User: What surface does this nanobody cover on its target, a bacterial RelE/StbE family mRNA interferase toxin?

Target: MDKPCEVYASKRFERQLNKLPRYIQSSIQAWVASVEEEGVRKVRLLKGYHDEPLRGKRRGERSVRLSRAYRLFYTEDEHESFLIIRILEVNKHDY

Starting nanobody: QVKLEESGGGLVQAGGSLRLSCAASGRSIVFYDMGWFRQTPGKERELVAAIESIGSDTHYADSVKGRFTISRDNAKSTVYLQMNSLKPEDTAVYYCAAIRRTLNEEYWGPGTQVTVSS

Structure prediction before any mutation:
């Protein structure tokens, strides 16, 4: 049985949020709800999110595809009885 | 672990305006549905306006549509209720609430009195 997940926002993510397109805000809301209801590791299996670990300077972080252009970056940390999921930022990528 | 504090209440004449603020501390409100509720003595607390987590989708009681506007400023951890064209029937204690159903969390402020005189 997966540990419950609690999702937190970094200050950087908080500052970005109102500047993001509405459809991206909705995608983030859906992802957060799924992570807290189903667990991040189950959500990670959904192919559409392309959840993958980062390397190099961002080692220990993971990214999730919200759309063709936007990715969400987060960390996972184990804390006693639950997982702490911290959203670091959402970035736009050009093709 | 979210503490809510309302402000901006007071006495105003019918037709006037007030702006309520709800300051949140402790934890970020980004992932909380935020709402304003009101209660008159002897009646149940009723929803006035709500604004969903993350996004800006809003919902209003029929009695306040077109007159009240809820908004949130996540960077300031504050939720607002702009109340225009106030009527005596808007007189109540107004409460701010933060709700996060996925974590079974519900927080309430102590309330602020709004009194609309004829």
């Amino acid at each position: 049985m997966d540990k419950p997940c609690e999702v937190y926002a970094s200050k950087r993510f908080e500052r970005q949020l109102n500047k993001l397109p509405r459809y991206i805000q909705s995608s983030i809301q859906a992802w957060v709800a799924s992570v807290e209801e189903e667990g991040v590791r189950k959500v990670r299996l959904l192919k559409g999110y392309h959840d993958e670990p980062l390397r190099g300077k961002r080692r220990g972080e993971r990214s999730v595809r919200l759309s063709r252009a936007y990715r969400l970056f987060y960390t996972e940390d184990e804390h006693e009885s639950f997982l702490i999921i911290r959203i670091l930022e959402v970035n736009k990528h050009d093709y | 672990q979210v503490k809510l504090e309302e402000s901006g209440g007071g006495l105003v004449q019918a037709g006037g305006s007030l702006r309520l603020s709800c300051a949140a501390s402790g934890r970020s409100i980004v992932f909380y549905d935020m709402g304003w509720f009101r209660q008159t003595p002897g009646k149940e607390r009723e929803l006035v306006a709500a604004i969903e987590s993350i996004g800006s989708d809003t919902h209003y009681a029929d009695s306040v549509k077109g007159r009240f506007t809820i908004s949130r400023d996540n960077a300031k951890s504050t939720v607002y209720l702009q109340m225009n064209s106030l009527k005596p029937e808007d007189t109540a204690v107004y409460y701010c609430a933060a709700i996060r159903r996925t974590l079974n969390e519900e927080y309430w402020g102590p309330g602020t009195q709004v009194t609309v005189s004829s």

Model: It covers a helical face and an adjoining strand. Numbering each chain sequentially, CDR1's Phe31 sits among the target's Val7, Tyr8, Ala9, Phe13, Val32 and Ile87. CDR2 lies near the target's Arg22 and Gln29, and CDR3 reaches its Glu36 and Glu37. All structures and binding changes here are computed, coming from a prediction model's assessment of each interface rather than from measurement.

User: What does V30A do in the nanobody's CDR1?

Model: Predicted affinity is lower. Val30 rests against the target's Glu14 and Leu17, whereas alanine only grazes Leu17, probably too small to cover that patch.

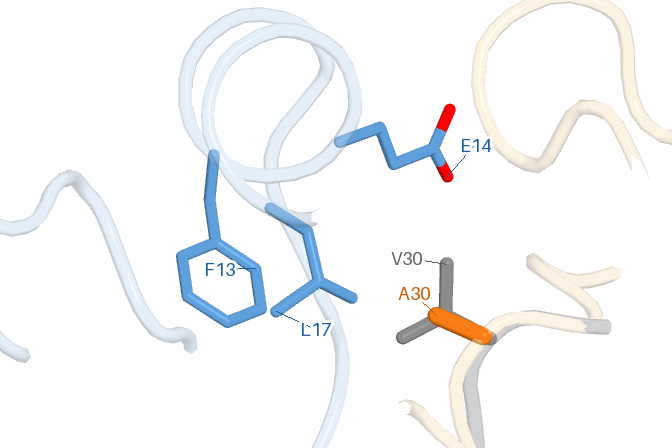
V30A near the target's Phe13, Glu14 and Leu17, with the old side chain gray, the new one orange and target residues blue. In every panel, a dashed line is a polar contact in that particular model; some don't hold up in repeat predictions, and the text doesn't count them.

User: And S28T with L103Y?

Model: The pair is inferior by the score. Originally Ser28 hydrogen-bonds to the target's Glu14, and CDR3's Leu103 touches its Glu6 and Glu36. The variant cannot be placed reliably, so contacts offer no explanation.

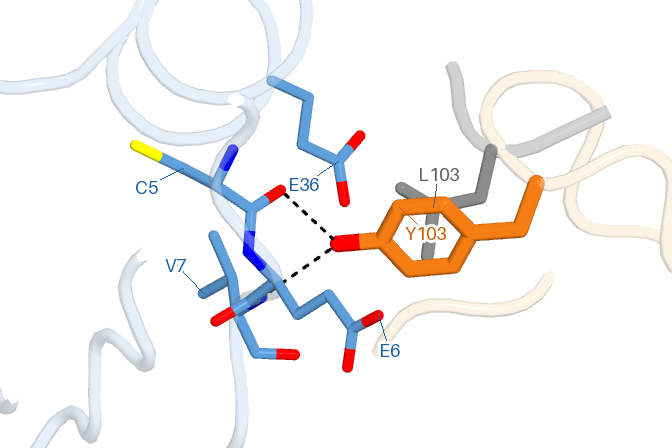
L103Y near the target's Glu6, Val7 and Glu36.

User: What about I54L in CDR2?

Model: Predicted affinity is essentially unchanged. Leucine keeps isoleucine's contacts with the target's Leu17, Ile28 and Gln29 but loses Gln25. Either greasy shape seems acceptable, and Ile54 stays.

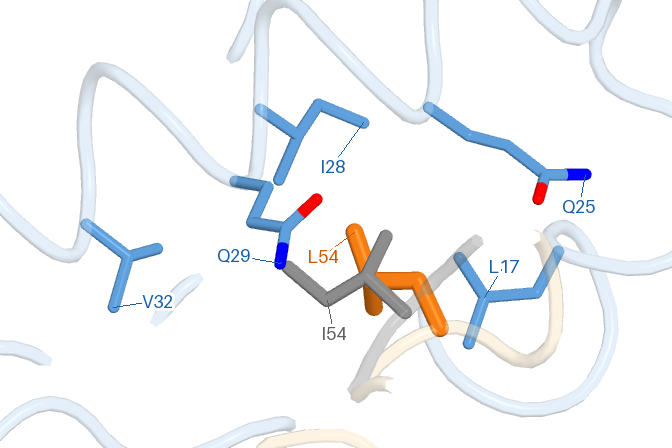
I54L among the target's Leu17, Gln25, Ile28 and Gln29.

User: How does R100K fare in CDR3?

Model: It is about level by the score. Lysine preserves the salt bridge to the target's Glu36 but drops arginine's hydrogen bond to the Val7 backbone, suggesting that charge matters more. The starting design remains the running best.

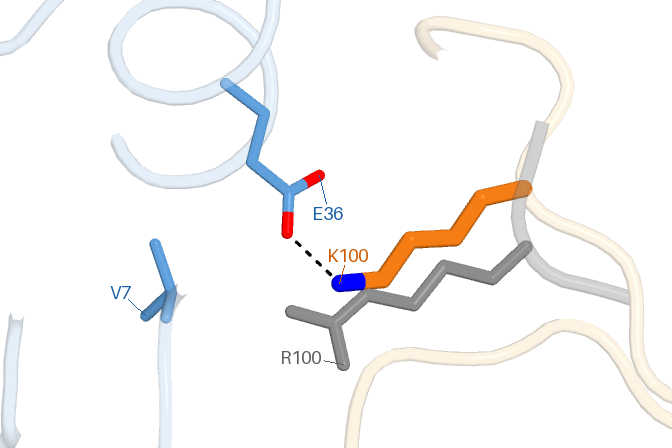
R100K beside the target's Val7 and Glu36.

User: And F31L, I54Y and T102R together?

Model: This variant is predicted to bind more weakly. It alters Phe31's hydrophobic contacts, Ile54's seat on the helical face and Thr102's hydrogen-bonding position at the target's Glu36. With no trustworthy pose, no mutation can be singled out.

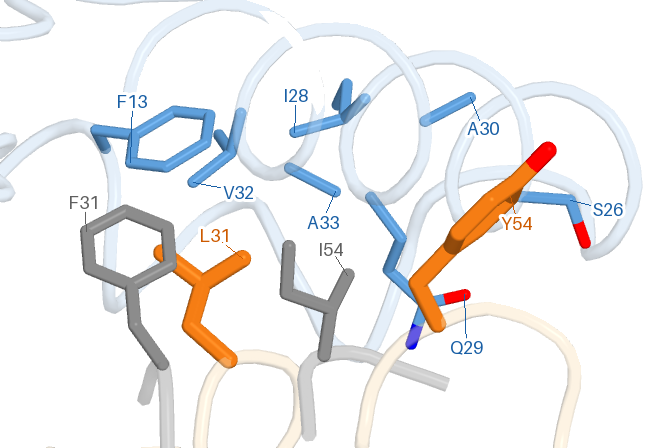
F31L and I54Y near the target's Phe13, Ile28, Gln29 and Val32.

User: What happens with S28T, I29V and G55L?

Model: Predicted affinity is higher, and this becomes the running best. Gly55 hardly reaches the target's Gln25, while leucine lies across Arg22, Gln25, Ser26 and Gln29. Thr28 trades a hydrogen bond to Glu14 for packing, and position 29 makes no lasting contact either way. The added coverage plausibly helps, though no mutation is isolated.

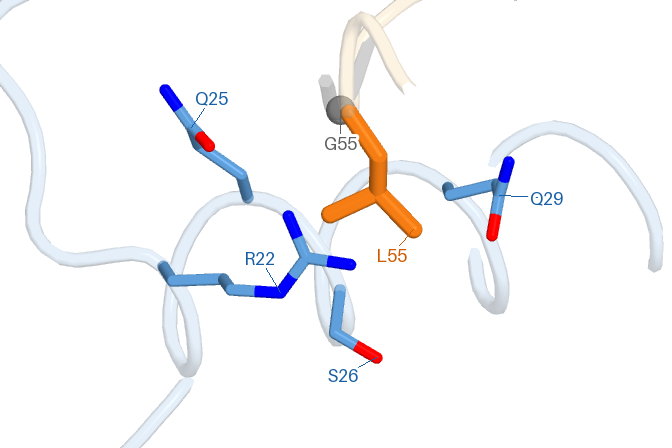
G55L against the target's Arg22, Gln25, Ser26 and Gln29.

User: What about L55V with R100T?

Model: The combination is inferior to the running best by the score. The shorter valine keeps the target's Gln25 and Gln29 but misses Arg22 and Ser26. Threonine gives up both the Glu36 salt bridge and the Val7 backbone bond. Either loss could matter.

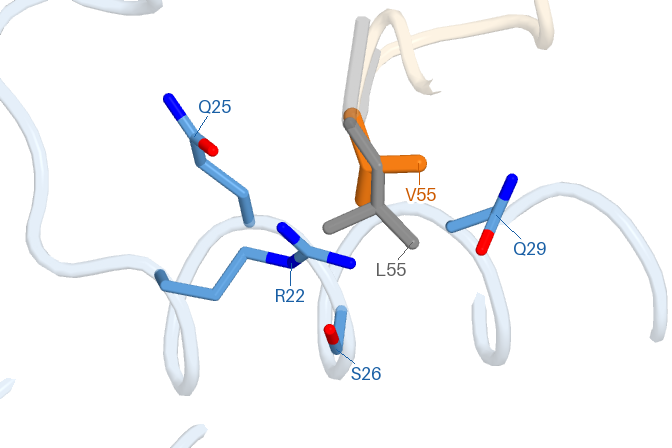
L55V near the target's Arg22, Gln25, Ser26 and Gln29.

User: And F31I, D57E and R100W?

Model: Predicted affinity is much lower. These replace Phe31's aromatic ring, lengthen the salt-bridge partner of the target's Arg22 and remove the charge facing its Glu36. The resulting arrangement is too uncertain to show which hurts.

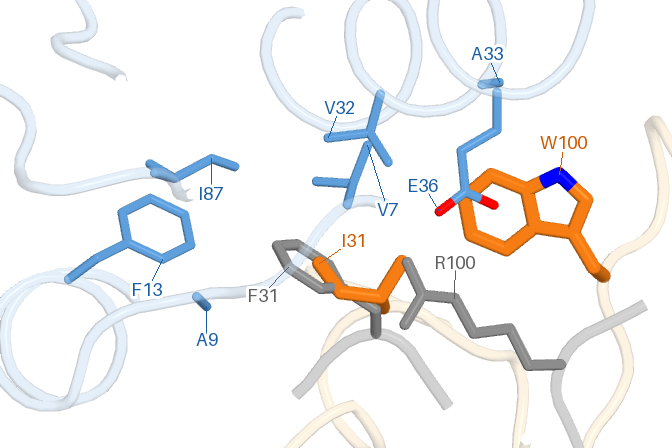
F31I and R100W near the target's Val7, Phe13, Val32 and Glu36.

User: How do R27Y, V29K and I54W fare?

Model: They are predicted to make the nanobody bind more weakly. Tyr27 loses arginine's contact with the target's Tyr8, and position 29 stays unengaged. Trp54 newly reaches Phe13, Ile28 and Val32, but the nanobody's Phe31 loses Phe13, so the large ring may be competing for space.

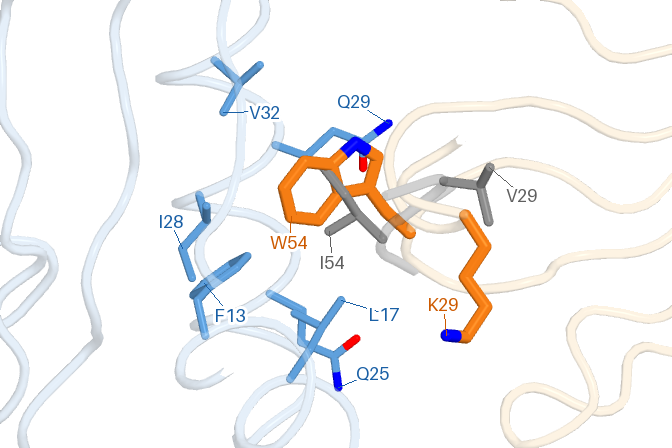
I54W and V29K, with the target's Phe13, Leu17, Ile28 and Val32.

User: What does T102R do alone?

Model: It is predicted to bind more tightly and becomes the running best. Threonine hydrogen-bonds to the target's Glu36, whereas arginine forms salt bridges with Glu36 and Glu37. A long, positive side chain likely suits this acidic patch. Elsewhere, the nanobody's Thr28 gains a hydrogen bond to the target's Ala9 backbone.

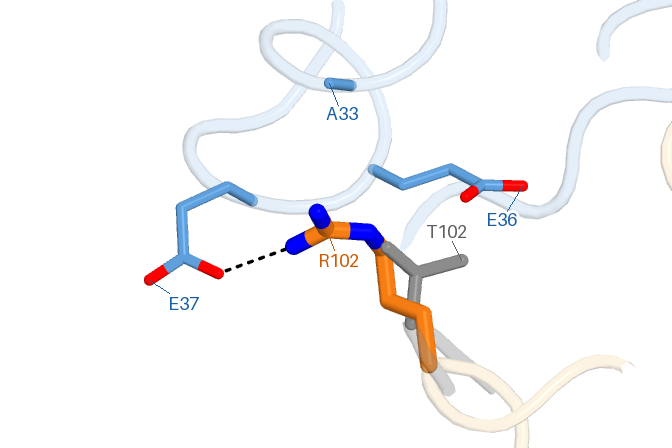
T102R beside the target's Glu36 and Glu37.

User: And T28N with L55M?

Model: Predicted affinity is lower. Asn28 retains the bond to the target's Ala9 backbone but stops packing against Ala9 and Lys11. Met55 swaps Gln29 for Ser26, and the nanobody's Val30 leaves Phe13 and Leu17. Looser CDR1 packing may contribute.

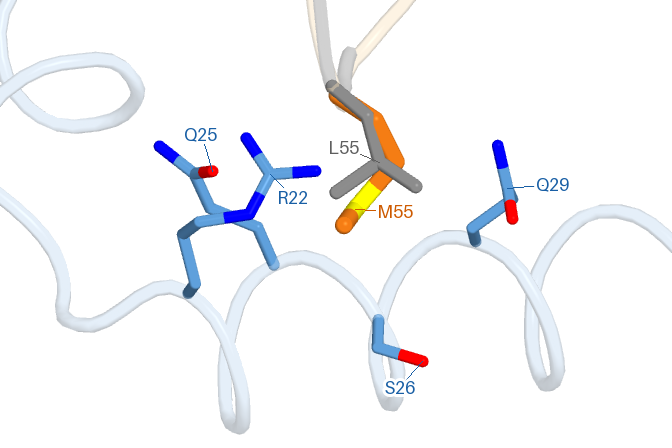
L55M near the target's Arg22, Gln25, Ser26 and Gln29.

User: What if T28N accompanies V29K?

Model: That variant is far inferior by the score. Asn28 again keeps the backbone bond, but exchanges packing on the target's Ala9, Lys11 and Glu14 for Tyr8. Lys29, like valine, only brushes Glu14. The framework's Asn74 and Ser77 also lose Glu14, hinting at a wider shift.

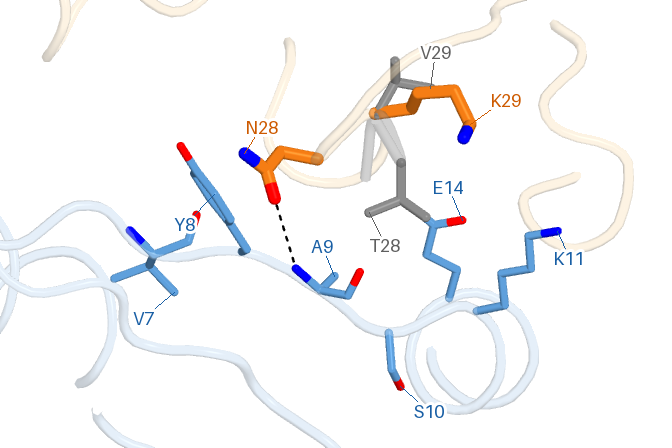
T28N and V29K near the target's Tyr8, Ala9, Lys11 and Glu14.

User: How about V29I and L103W?

Model: This pair is predicted to bind more weakly. Position 29 still skims the target's Glu14. Tryptophan extends leucine's Glu6 contact to Pro4, Cys5 and Glu36, hydrogen-bonding to the last. However, the nanobody's Thr28 loses Ala9 and its Val30 loses Phe13, so CDR3's gains may come at CDR1's expense.

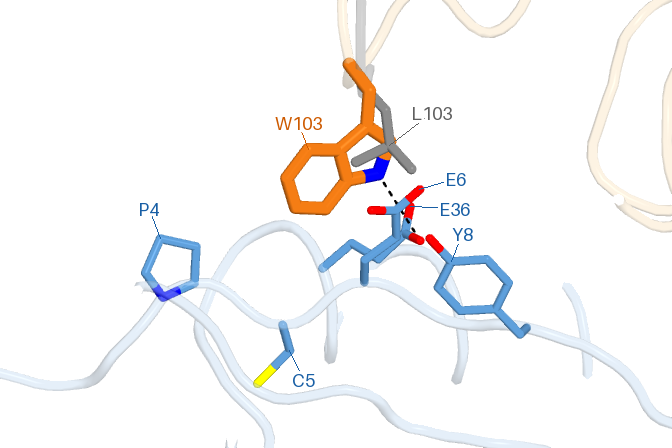
L103W beside the target's Pro4, Cys5, Glu6 and Glu36.

User: And R102H?

Model: Predicted affinity is far lower. Arginine's salt bridges to the target's Glu36 and Glu37 give way to glancing contacts. Histidine is shorter and mostly uncharged at neutral pH, which probably explains the drop.

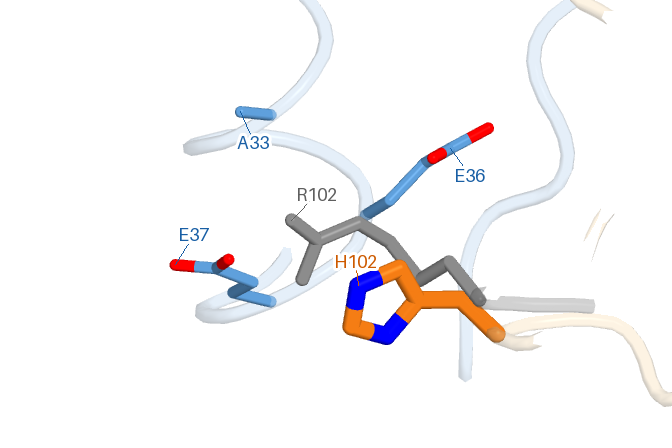
R102H near the target's Glu36 and Glu37.

User: What about F31W, L55W and R100Y?

Model: The trio is predicted to bind much more weakly. Bulky rings replace Phe31 in the hydrophobic patch, Leu55 by the target's Arg22, and Arg100 opposite its Glu36. Crowding and lost charge are possible causes, but no dependable pose emerges to test them.

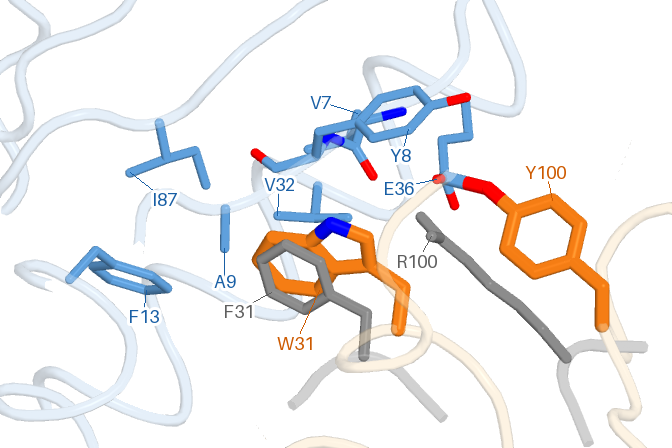
F31W and R100Y near the target's Tyr8, Phe13, Val32 and Glu36.

User: How do I54V and L103Y fare?

Model: The variant is far superior by the score and becomes the running best. Leu103 touches only the target's Glu6, while tyrosine adds Tyr8 and Glu36, hydrogen-bonding to Glu36 and the Val7 backbone. Val54 keeps Gln25 and trades Gln29 for Leu17. Tyrosine's ring and hydroxyl look useful, but L103Y also appears in the earlier losing pair with S28T, so any benefit seems to depend on context.

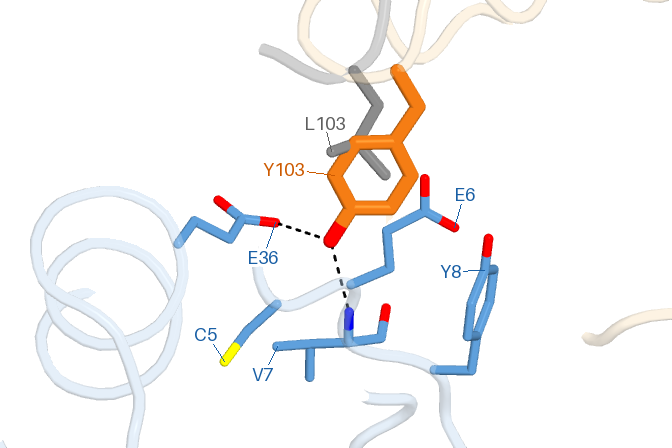
L103Y among the target's Glu6, Val7, Tyr8 and Glu36.

User: What does R100E do?

Model: Predicted affinity is much lower. Arginine bonds to the target's Val7 backbone and Glu36, whereas glutamate would put like charges together. Repulsion fits lysine being tolerated here, but remains an inference because the variant's placement is unresolved.

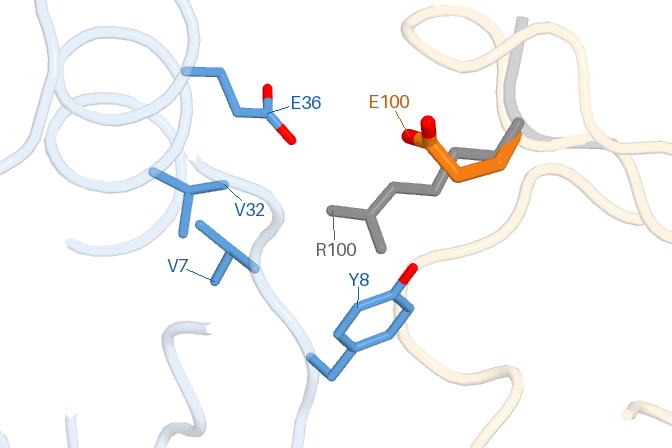
R100E laid onto the earlier design's pose, near the target's Val7 and Glu36.

User: And Y103M with E105I?

Model: This variant is predicted to bind far more weakly. Methionine keeps only the target's Glu6, losing tyrosine's hydrogen bonds and its packing against Tyr8 and Glu36. Position 105 is peripheral before and after, so losing tyrosine is the likelier cause, though it is not isolated.

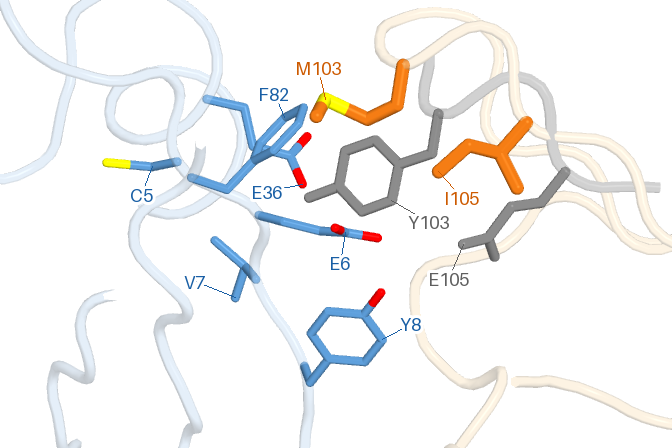
Y103M and E105I near the target's Glu6, Val7, Tyr8 and Glu36.

User: Which design is best overall?

Model: The one carrying S28T, I29V, I54V, G55L, T102R and L103Y. Its predicted affinity is far higher than the starting nanobody's, and its interface is modelled with confidence.

Final nanobody: QVKLEESGGGLVQAGGSLRLSCAASGRTVVFYDMGWFRQTPGKERELVAAIESVLSDTHYADSVKGRFTISRDNAKSTVYLQMNSLKPEDTAVYYCAAIRRRYNEEYWGPGTQVTVSS

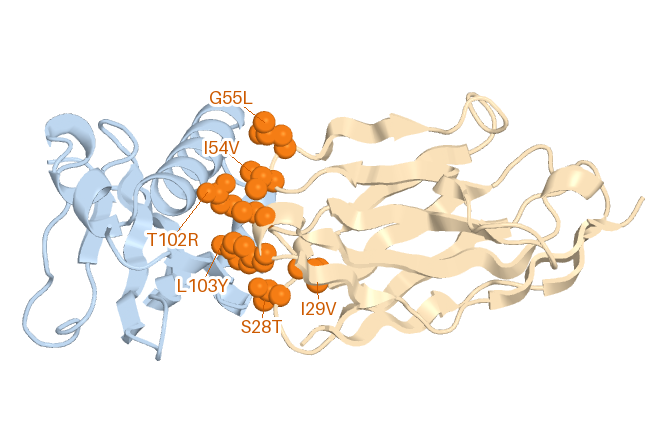
The final complex, with the target pale blue, the nanobody pale orange and side chains that differ from the start as orange spheres.

User: What does this target want from a binder?

Model: The predictions favor positive side chains near the target's Glu36: arginine or lysine at nanobody position 100, and arginine at 102, although in the final model Arg102 bonds to Glu36's backbone instead of forming salt bridges. Beside them, they favor Tyr103, linking the target's strand to Glu36.

In CDR1, the favored design has Thr28 bonded to the target's Ala9 backbone, with Val30 and Phe31 covering the hydrophobic patch around Phe13. In CDR2, it has a modest aliphatic residue at 54, Leu55 along the helix and Asp57 paired with the target's Arg22.

The predictions argue against alanine at 30, glutamate at 100 and histidine at 102. Replacing Phe31, or introducing asparagine at 28 or tryptophan at 54, 55 or 103, also fares poorly, though only in combinations. Extra contacts are not reliably favored when existing ones are lost elsewhere.